The target was a polyketide cyclase/dehydrase from Nocardia.

Target sequence: MKTYDLTAETTIDRPAAHVWEIVADYANDSAWRTGVVAMSAEPPGLAVPGTRTAEELRFAGRTWRNLGEVGTVEPGVRLTWRTVSGADAAGARTVCATAPGRCLVRLELRLTPHGLERAVGPLLAYMLRRNLIRDLAALRALAEPGHV

Starting antibody Fv, numbered sequentially along each chain: VH: EVQLQQSGPELVQPGASVKISCKTSGYSSSISAYHWVKQSHGKSLEWIGGIQPYSGRASYKQSFKDKATLTVDKSSSTAYMELNSLTSEDSAVYYCATDNRSYWGQGTLVTVSA VL: DILLTQSPAILSVSPGERVSFSCRASQSVVINLHWFQQRINGSPRLLIEYISKLKSGIPSRFSGSGSGTDFTLTINSVESEDIADYYCQQTRSSTYTFGSGTKLEIK

Structure prediction before any mutation:
Amino acid sequence: MKTYDLTAETTIDRPAAHVWEIVADYANDSAWRTGVVAMSAEPPGLAVPGTRTAEELRFAGRTWRNLGEVGTVEPGVRLTWRTVSGADAAGARTVCATAPGRCLVRLELRLTPHGLERAVGPLLAYMLRRNLIRDLAALRALAEPGHV
Amino acid sequence: EVQLQQSGPELVQPGASVKISCKTSGYSSSISAYHWVKQSHGKSLEWIGGIQPYSGRASYKQSFKDKATLTVDKSSSTAYMELNSLTSEDSAVYYCATDNRSYWGQGTLVTVSA
Amino acid sequence: DILLTQSPAILSVSPGERVSFSCRASQSVVINLHWFQQRINGSPRLLIEYISKLKSGIPSRFSGSGSGTDFTLTINSVESEDIADYYCQQTRSSTYTFGSGTKLEIK
Repeated sequence: MKTYDLTAETTIDRPAAHVWEIVADYANDSAWRTGVVAMSAEPPGLAVPGTRTAEELRFAGRTWRNLGEVGTVEPGVRLTWRTVSGADAAGARTVCATAPGRCLVRLELRLTPHGLERAVGPLLAYMLRRNLIRDLAALRALAEPGHV
Repeated sequence: EVQLQQSGPELVQPGASVKISCKTSGYSSSISAYHWVKQSHGKSLEWIGGIQPYSGRASYKQSFKDKATLTVDKSSSTAYMELNSLTSEDSAVYYCATDNRSYWGQGTLVTVSA
Repeated sequence: DILLTQSPAILSVSPGERVSFSCRASQSVVINLHWFQQRINGSPRLLIEYISKLKSGIPSRFSGSGSGTDFTLTINSVESEDIADYYCQQTRSSTYTFGSGTKLEIK
């Protein structure tokens, strides 16, 4: 099976704990992730192991309905996730304190295309990598009031 | 455009139950979650709970855990809230809303007679 | 539960004036503070999400600001159609809450 491992990161001039409370709450995703038109999490609030996510994503000319599940959670540091229906994907969100009031945020995404999607897998991976970079820029703007 | 159409007003006796519907129509028929909100006459809005149609999971404000039951019928794109053991304190307008707060039903008036 | 305190309860202003609505949270809601308008006999209408993000279709005279526990909704030039009740909402905790509301009246 062919998989595409994608990673993007950025620095944010905010304490790691502040950014974690934004990025680990999946209901916030529509405010910073490209193409997410709907997202909910059960239970609501900060993700815990087993949190079920339900998203509607517009990507590559299609609407994707993805049900996901949060795996491991290191509170304030890192969570893992995988899809349980929809696209075949998994990933992680990491927030590392680098100084008081500053942190690094890393998004990891593994995509496994199936069926007809395999023919355009490299294009999908390219588009998703661009989206991860855009998503991190939007997350930074959301986390840093007054950022321009 | 998403539209949420709620069932009509209810006049009920104390101790009865009522089941309010919220039917989704329009551009996106797949809702990530429905939320339910109570508004007593002349008072603020009070969140009751929410439900994810796709997973069937629901969560409730503690004060409503024994009062409200949320369900969904995915085939008809309809969310339901059942209120049991009604008292005059349950008389209010009840709203359904989407996960992103952007779409609200027209409200359902429930009046519990004395 | 996170308590949202709105003040004042009633604002009475002339058309064209600038008005500000205050919302204070009992603990930090980070960025998860939203503003709604509710006209008489109407359903709530989302104006602003995440403190300052103006929703599509909402007039640019509306704006939001604040951080942590203190938040403000502003109308820079009030119009008669703005007569309504205004509510803040937090979605930071697993239990969502609304403020008590502020009524806007036009003289």

All structures here were modeled, so every effect on binding is a prediction, not a measurement.

Step 1 combined VH S32F + VL S94E. VH S32 had lain against the target's A38 and M39 and hydrogen-bonded to S40 and A54, while VL S94 grazed P44. Predicted affinity decreased sharply, and the starting design remained the parent sequence. The complex could not be modeled reliably, leaving the cause unclear.

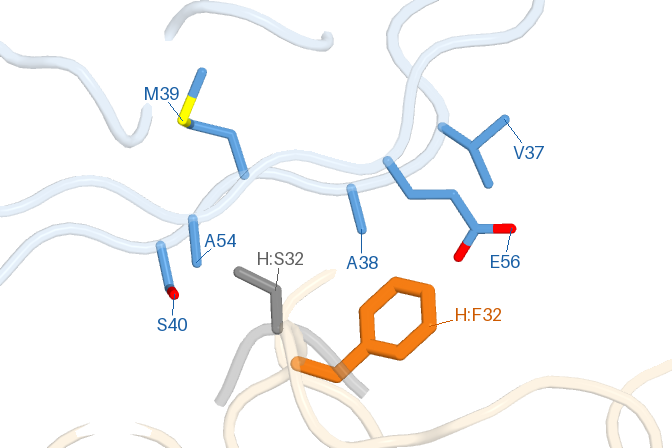
VH S32F near target A38, M39 and S40, with the old side chain gray, the new one orange and target residues blue. Here and below, any dashes link polar atoms that lie close in one sampled model; only those that persist from model to model count as bonds in the text.

Step 2 tried VH S32F+Y34I+Q52F. Besides the S32 contacts, this involved Q52, which had hydrogen-bonded to target S40 and R52 and touched E42 and A54; Y34 had no lasting contact. The result was a better predicted binder and became the parent sequence. The antibody shifted, setting F32 against target A38, A54, E55 and E56, and F52 against E42. Aromatic rings may cover these strands better than small polar groups, though no swap could be credited alone.

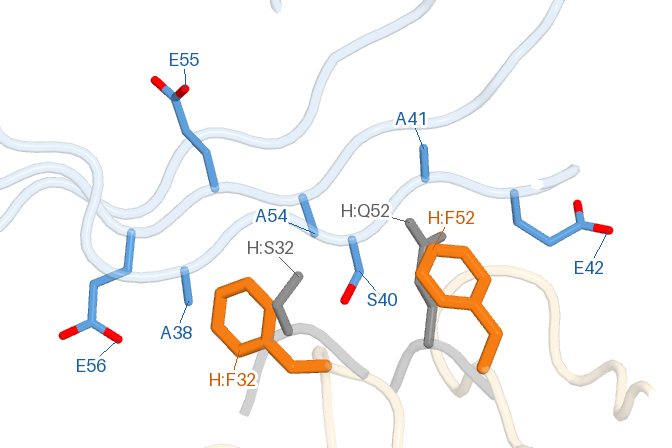
VH S32F+Q52F with target A38, S40, E42 and A54 to E56.

Step 3 made VH Y54R + VL I31V+Y50K. VH Y54 had rested on target R52, T53 and L67, VL I31 on I22, N28 and L142, and VL Y50 on A27, N28 and A31. The variant scored far below the parent sequence and was dropped. R54 gained backbone hydrogen bonds but brought positive charge beside target R52, and the shorter V31 reached only I22. Repulsion and thinner packing probably both contributed.

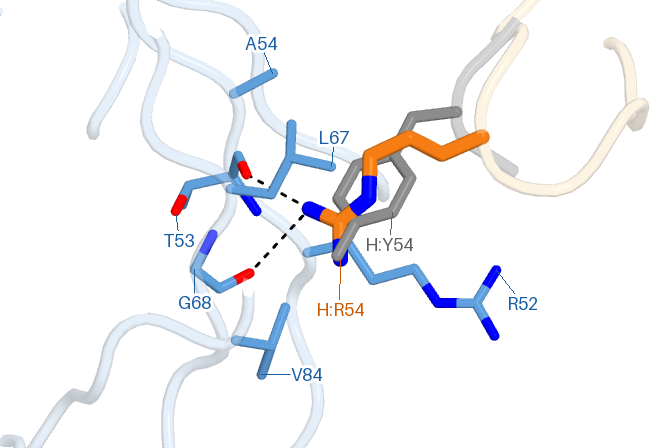
VH Y54R beside target R52, T53, L67 and G68.

In step 4, VH S28T + VL N32Q replaced a serine with no stable contact and an asparagine hydrogen-bonded to target N28. Predicted affinity increased, and both swaps were kept. T28 brushed target E56 and the longer Q32 lay against N28. VH F52 also reached P44 and VH S55 bonded to E42, while VH F32 lost some packing. The gain may have come from this resettling.

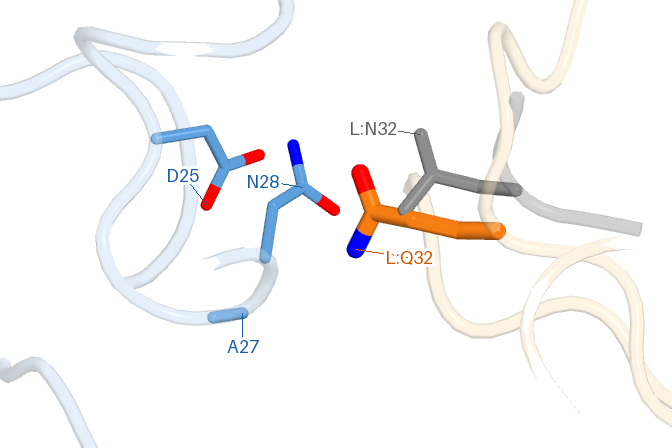
VL N32Q near target D25, A27 and N28.

Step 5 paired VH S30I + VL R92Y. S30 had no regular partner, whereas R92 formed salt bridges with target E21 and D25. This was a poorer predicted binder and was set aside. I30 found no partner either, and Y92 offered just a hydrogen bond to E21. Removing positive charge beside two acidic residues plausibly outweighed the contacts gained elsewhere.

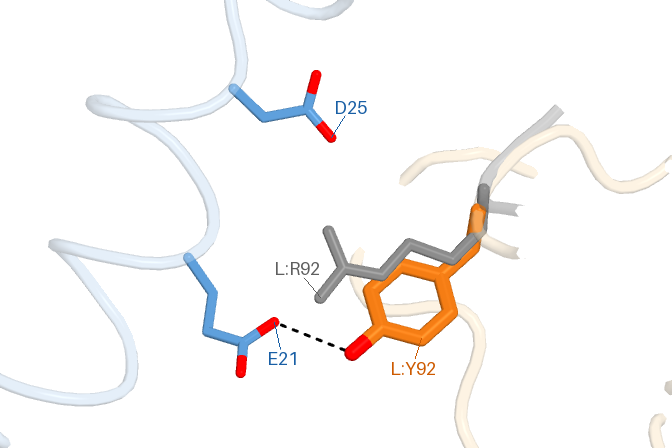
VL R92Y with target E21 and D25.

Step 6 introduced VH F52L + VL Q32L+Y50A. F52 had covered target E42 and P44, and Q32 touched N28. Y50 had packed against N28 and A31 while hydrogen-bonding to S30 and the A27 backbone. The set was predicted to be very harmful and was discarded. No dependable structure emerged, but losing two rings and the polar groups facing the N28 helix could explain the decline.

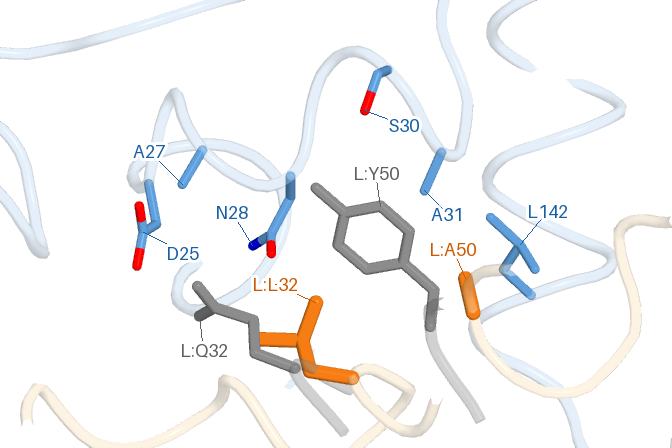
VL Y50A+Q32L near target D25, N28, S30 and A31.

Step 7, VH Y27V+S30V, changed a tyrosine that skimmed target E56 and a serine without steady contacts. It scored below the parent sequence, which stayed in place. Neither valine engaged the target, and so little contact was lost that the interface did not explain the result.

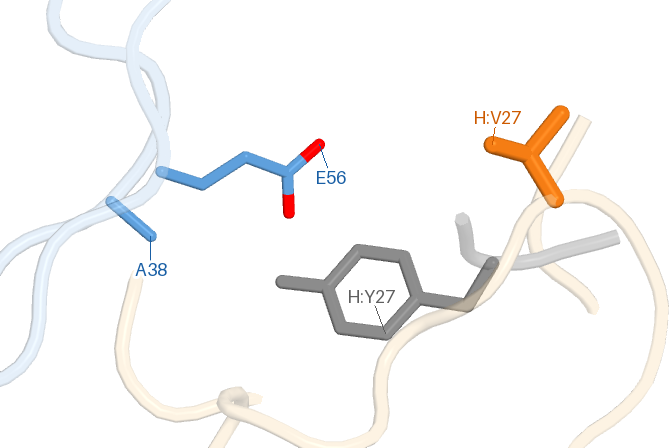
VH Y27V near target A38 and E56.

Step 8 brought VH Y27E+F52Y + VL Y50V. The old residues had touched, respectively, target E56 (lightly), E42 and P44, and the helix around N28. A large decrease in predicted affinity ruled the set out. Without a trustworthy model, the reasons were speculative: glutamate might repel E56, and valine lacks tyrosine's reach and hydroxyl.

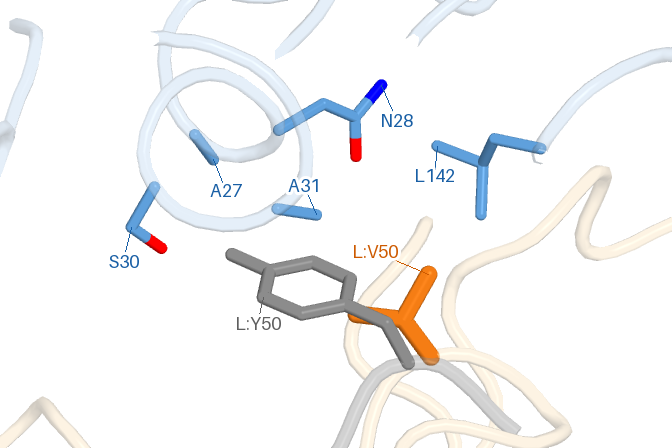
VL Y50V with target A27, N28, S30 and A31.

Step 9 tested VH D99N + VL R92K+S94E. D99 had grazed target M39 and S40, R92 bridged E21 and D25, and S94 just reached P44. The trio was predicted to be helpful and entered the parent sequence. N99 also skimmed A38, E94 settled against P44, and VL Q32 bonded to D25. K92 kept its charge but only brushed D25, so the salt bridges were apparently dispensable. Neutralizing D99 may have suited this largely acidic surface. Both swaps from step 1 were now present, suggesting that their effects depended on the surrounding sequence.

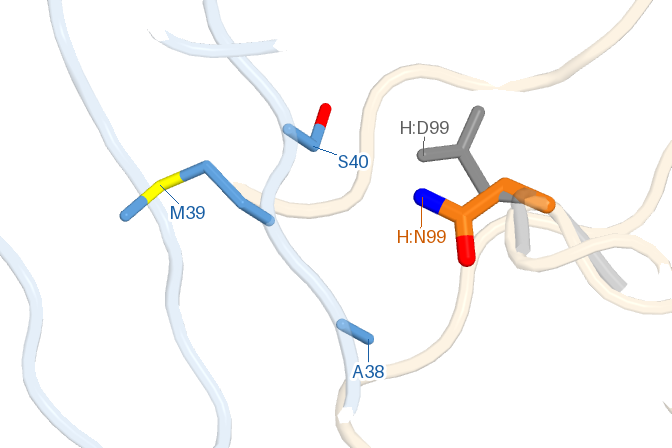
VH D99N beside target A38, M39 and S40.

Step 10 applied VH Y54L+R57K + VL Y50W. Y54 had packed against target R52, L67 and V84, R57 formed a salt bridge with E42, and Y50 held the N28 helix. The design was a poorer predicted binder and was not adopted. L54 moved off L67 and V84, K57 lost E42, and W50 touched S30 and A31 without tyrosine's hydrogen bonds. Any of these losses might have mattered.

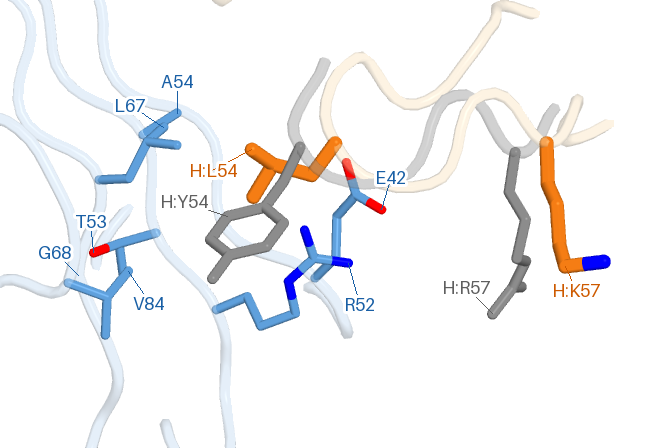
VH Y54L+R57K with target E42, R52, L67 and V84.

Step 11 used VH F52I + VL E94V, where both old residues had touched target P44 and F52 also covered E42. Predicted affinity decreased steeply, so the parent sequence stood. V94 retained P44, but I52 reached only E42, and VH Y54 lost V84. A branched side chain may span this site less well than a flat ring.

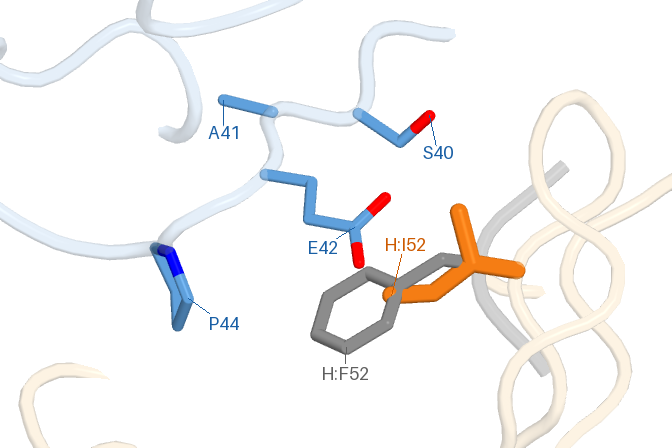
VH F52I near target S40, E42 and P44.

In step 12, VH Y27F+R57I altered a tyrosine that by then rested on target R65 and the arginine paired with E42. The pair was predicted to be strongly harmful and was rejected. F27 left the target, I57 hardly met E42, and neighboring packing on P44, S40 and V84 disappeared. The salt bridge may have anchored that whole loop.

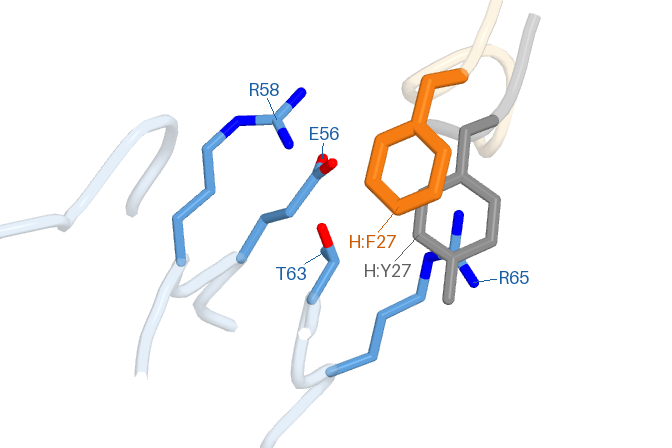
VH Y27F near target E56, R58 and R65.

Step 13 combined VH Y27F + VL I31A+Y50F. Y27 had touched target R65, I31 lay against I22 and N28, and Y50 packed and hydrogen-bonded along the N28 helix. The variant scored far below the parent sequence and was abandoned. Its placement was too uncertain to read, although two missing hydroxyls and a smaller hydrophobic side chain were plausible causes.

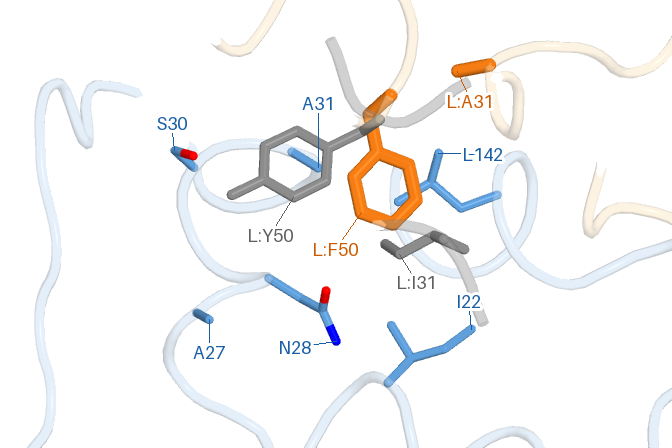
VL Y50F+I31A with target I22, N28, S30 and A31.

Step 14 made VH F52I+Y54F+R57K, replacing residues that contacted target E42 and P44; R52, L67 and V84; and E42, respectively. This was a much poorer predicted binder and was not kept. I52 scarcely touched E42, F54 traded L67 and V84 for T53 and A54, and K57 again lost E42. Even these chemically similar replacements seemed to loosen the loop's hold.

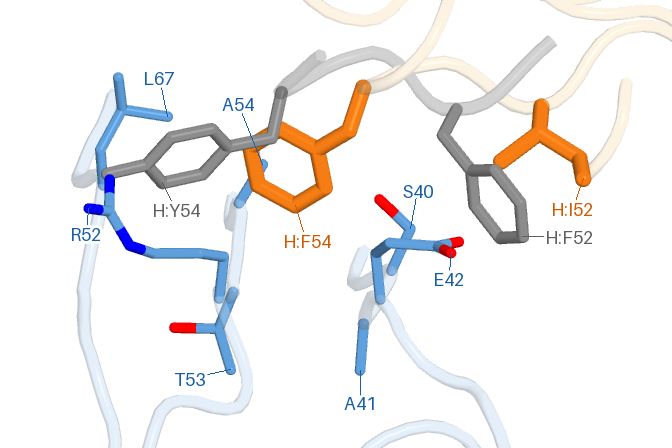
VH Y54F+F52I with target E42, R52, T53 and A54.

The best design came from step 9 and carried VH S28T+S32F+Y34I+Q52F+D99N + VL N32Q+R92K+S94E. It was a far better predicted binder than the start, with a confidently modeled interface.

Final sequence: VH: EVQLQQSGPELVQPGASVKISCKTSGYTSSIFAIHWVKQSHGKSLEWIGGIFPYSGRASYKQSFKDKATLTVDKSSSTAYMELNSLTSEDSAVYYCATNNRSYWGQGTLVTVSA VL: DILLTQSPAILSVSPGERVSFSCRASQSVVIQLHWFQQRINGSPRLLIEYISKLKSGIPSRFSGSGSGTDFTLTINSVESEDIADYYCQQTKSETYTFGSGTKLEIK

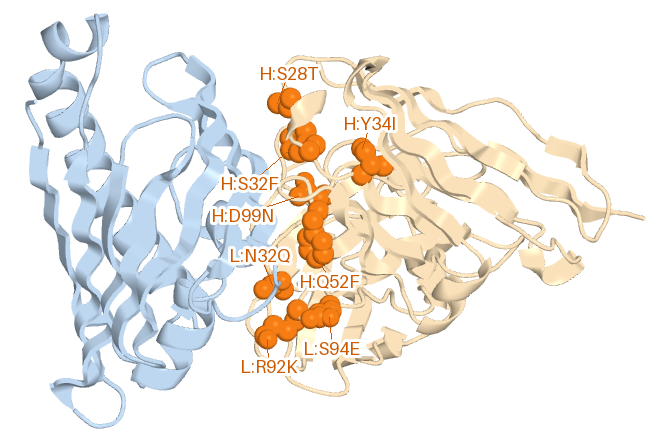
The whole final complex, with the target pale blue, the binder pale orange and side chains that differ from the start as orange spheres.

The predictions favored a binder that held two patches. On the target's strands, they favored aromatic rings: VH F32 on A38 and E56, VH F52 on E42 and P44, VH Y54 on R52, L67 and V84, and VH Y27 on R65. Target E42 was best served by an arginine at VH 57, supported by a hydrogen bond from VH S55.

On the helical patch, they favored a full-sized hydrophobic residue at VL 31 against I22, a glutamine at VL 32 bonding to D25 and N28, and a tyrosine at VL 50 that both packed and hydrogen-bonded. A positive residue at VL 92 appeared preferable near E21 and D25.

The changes to avoid, by these predictions, were positive charge at VH 54 beside target R52, trimming VL I31, and replacing VH Y27, F52, Y54 or R57 or VL Y50, even with close relatives. Because swaps always came in groups, each preference for a single position remained an inference.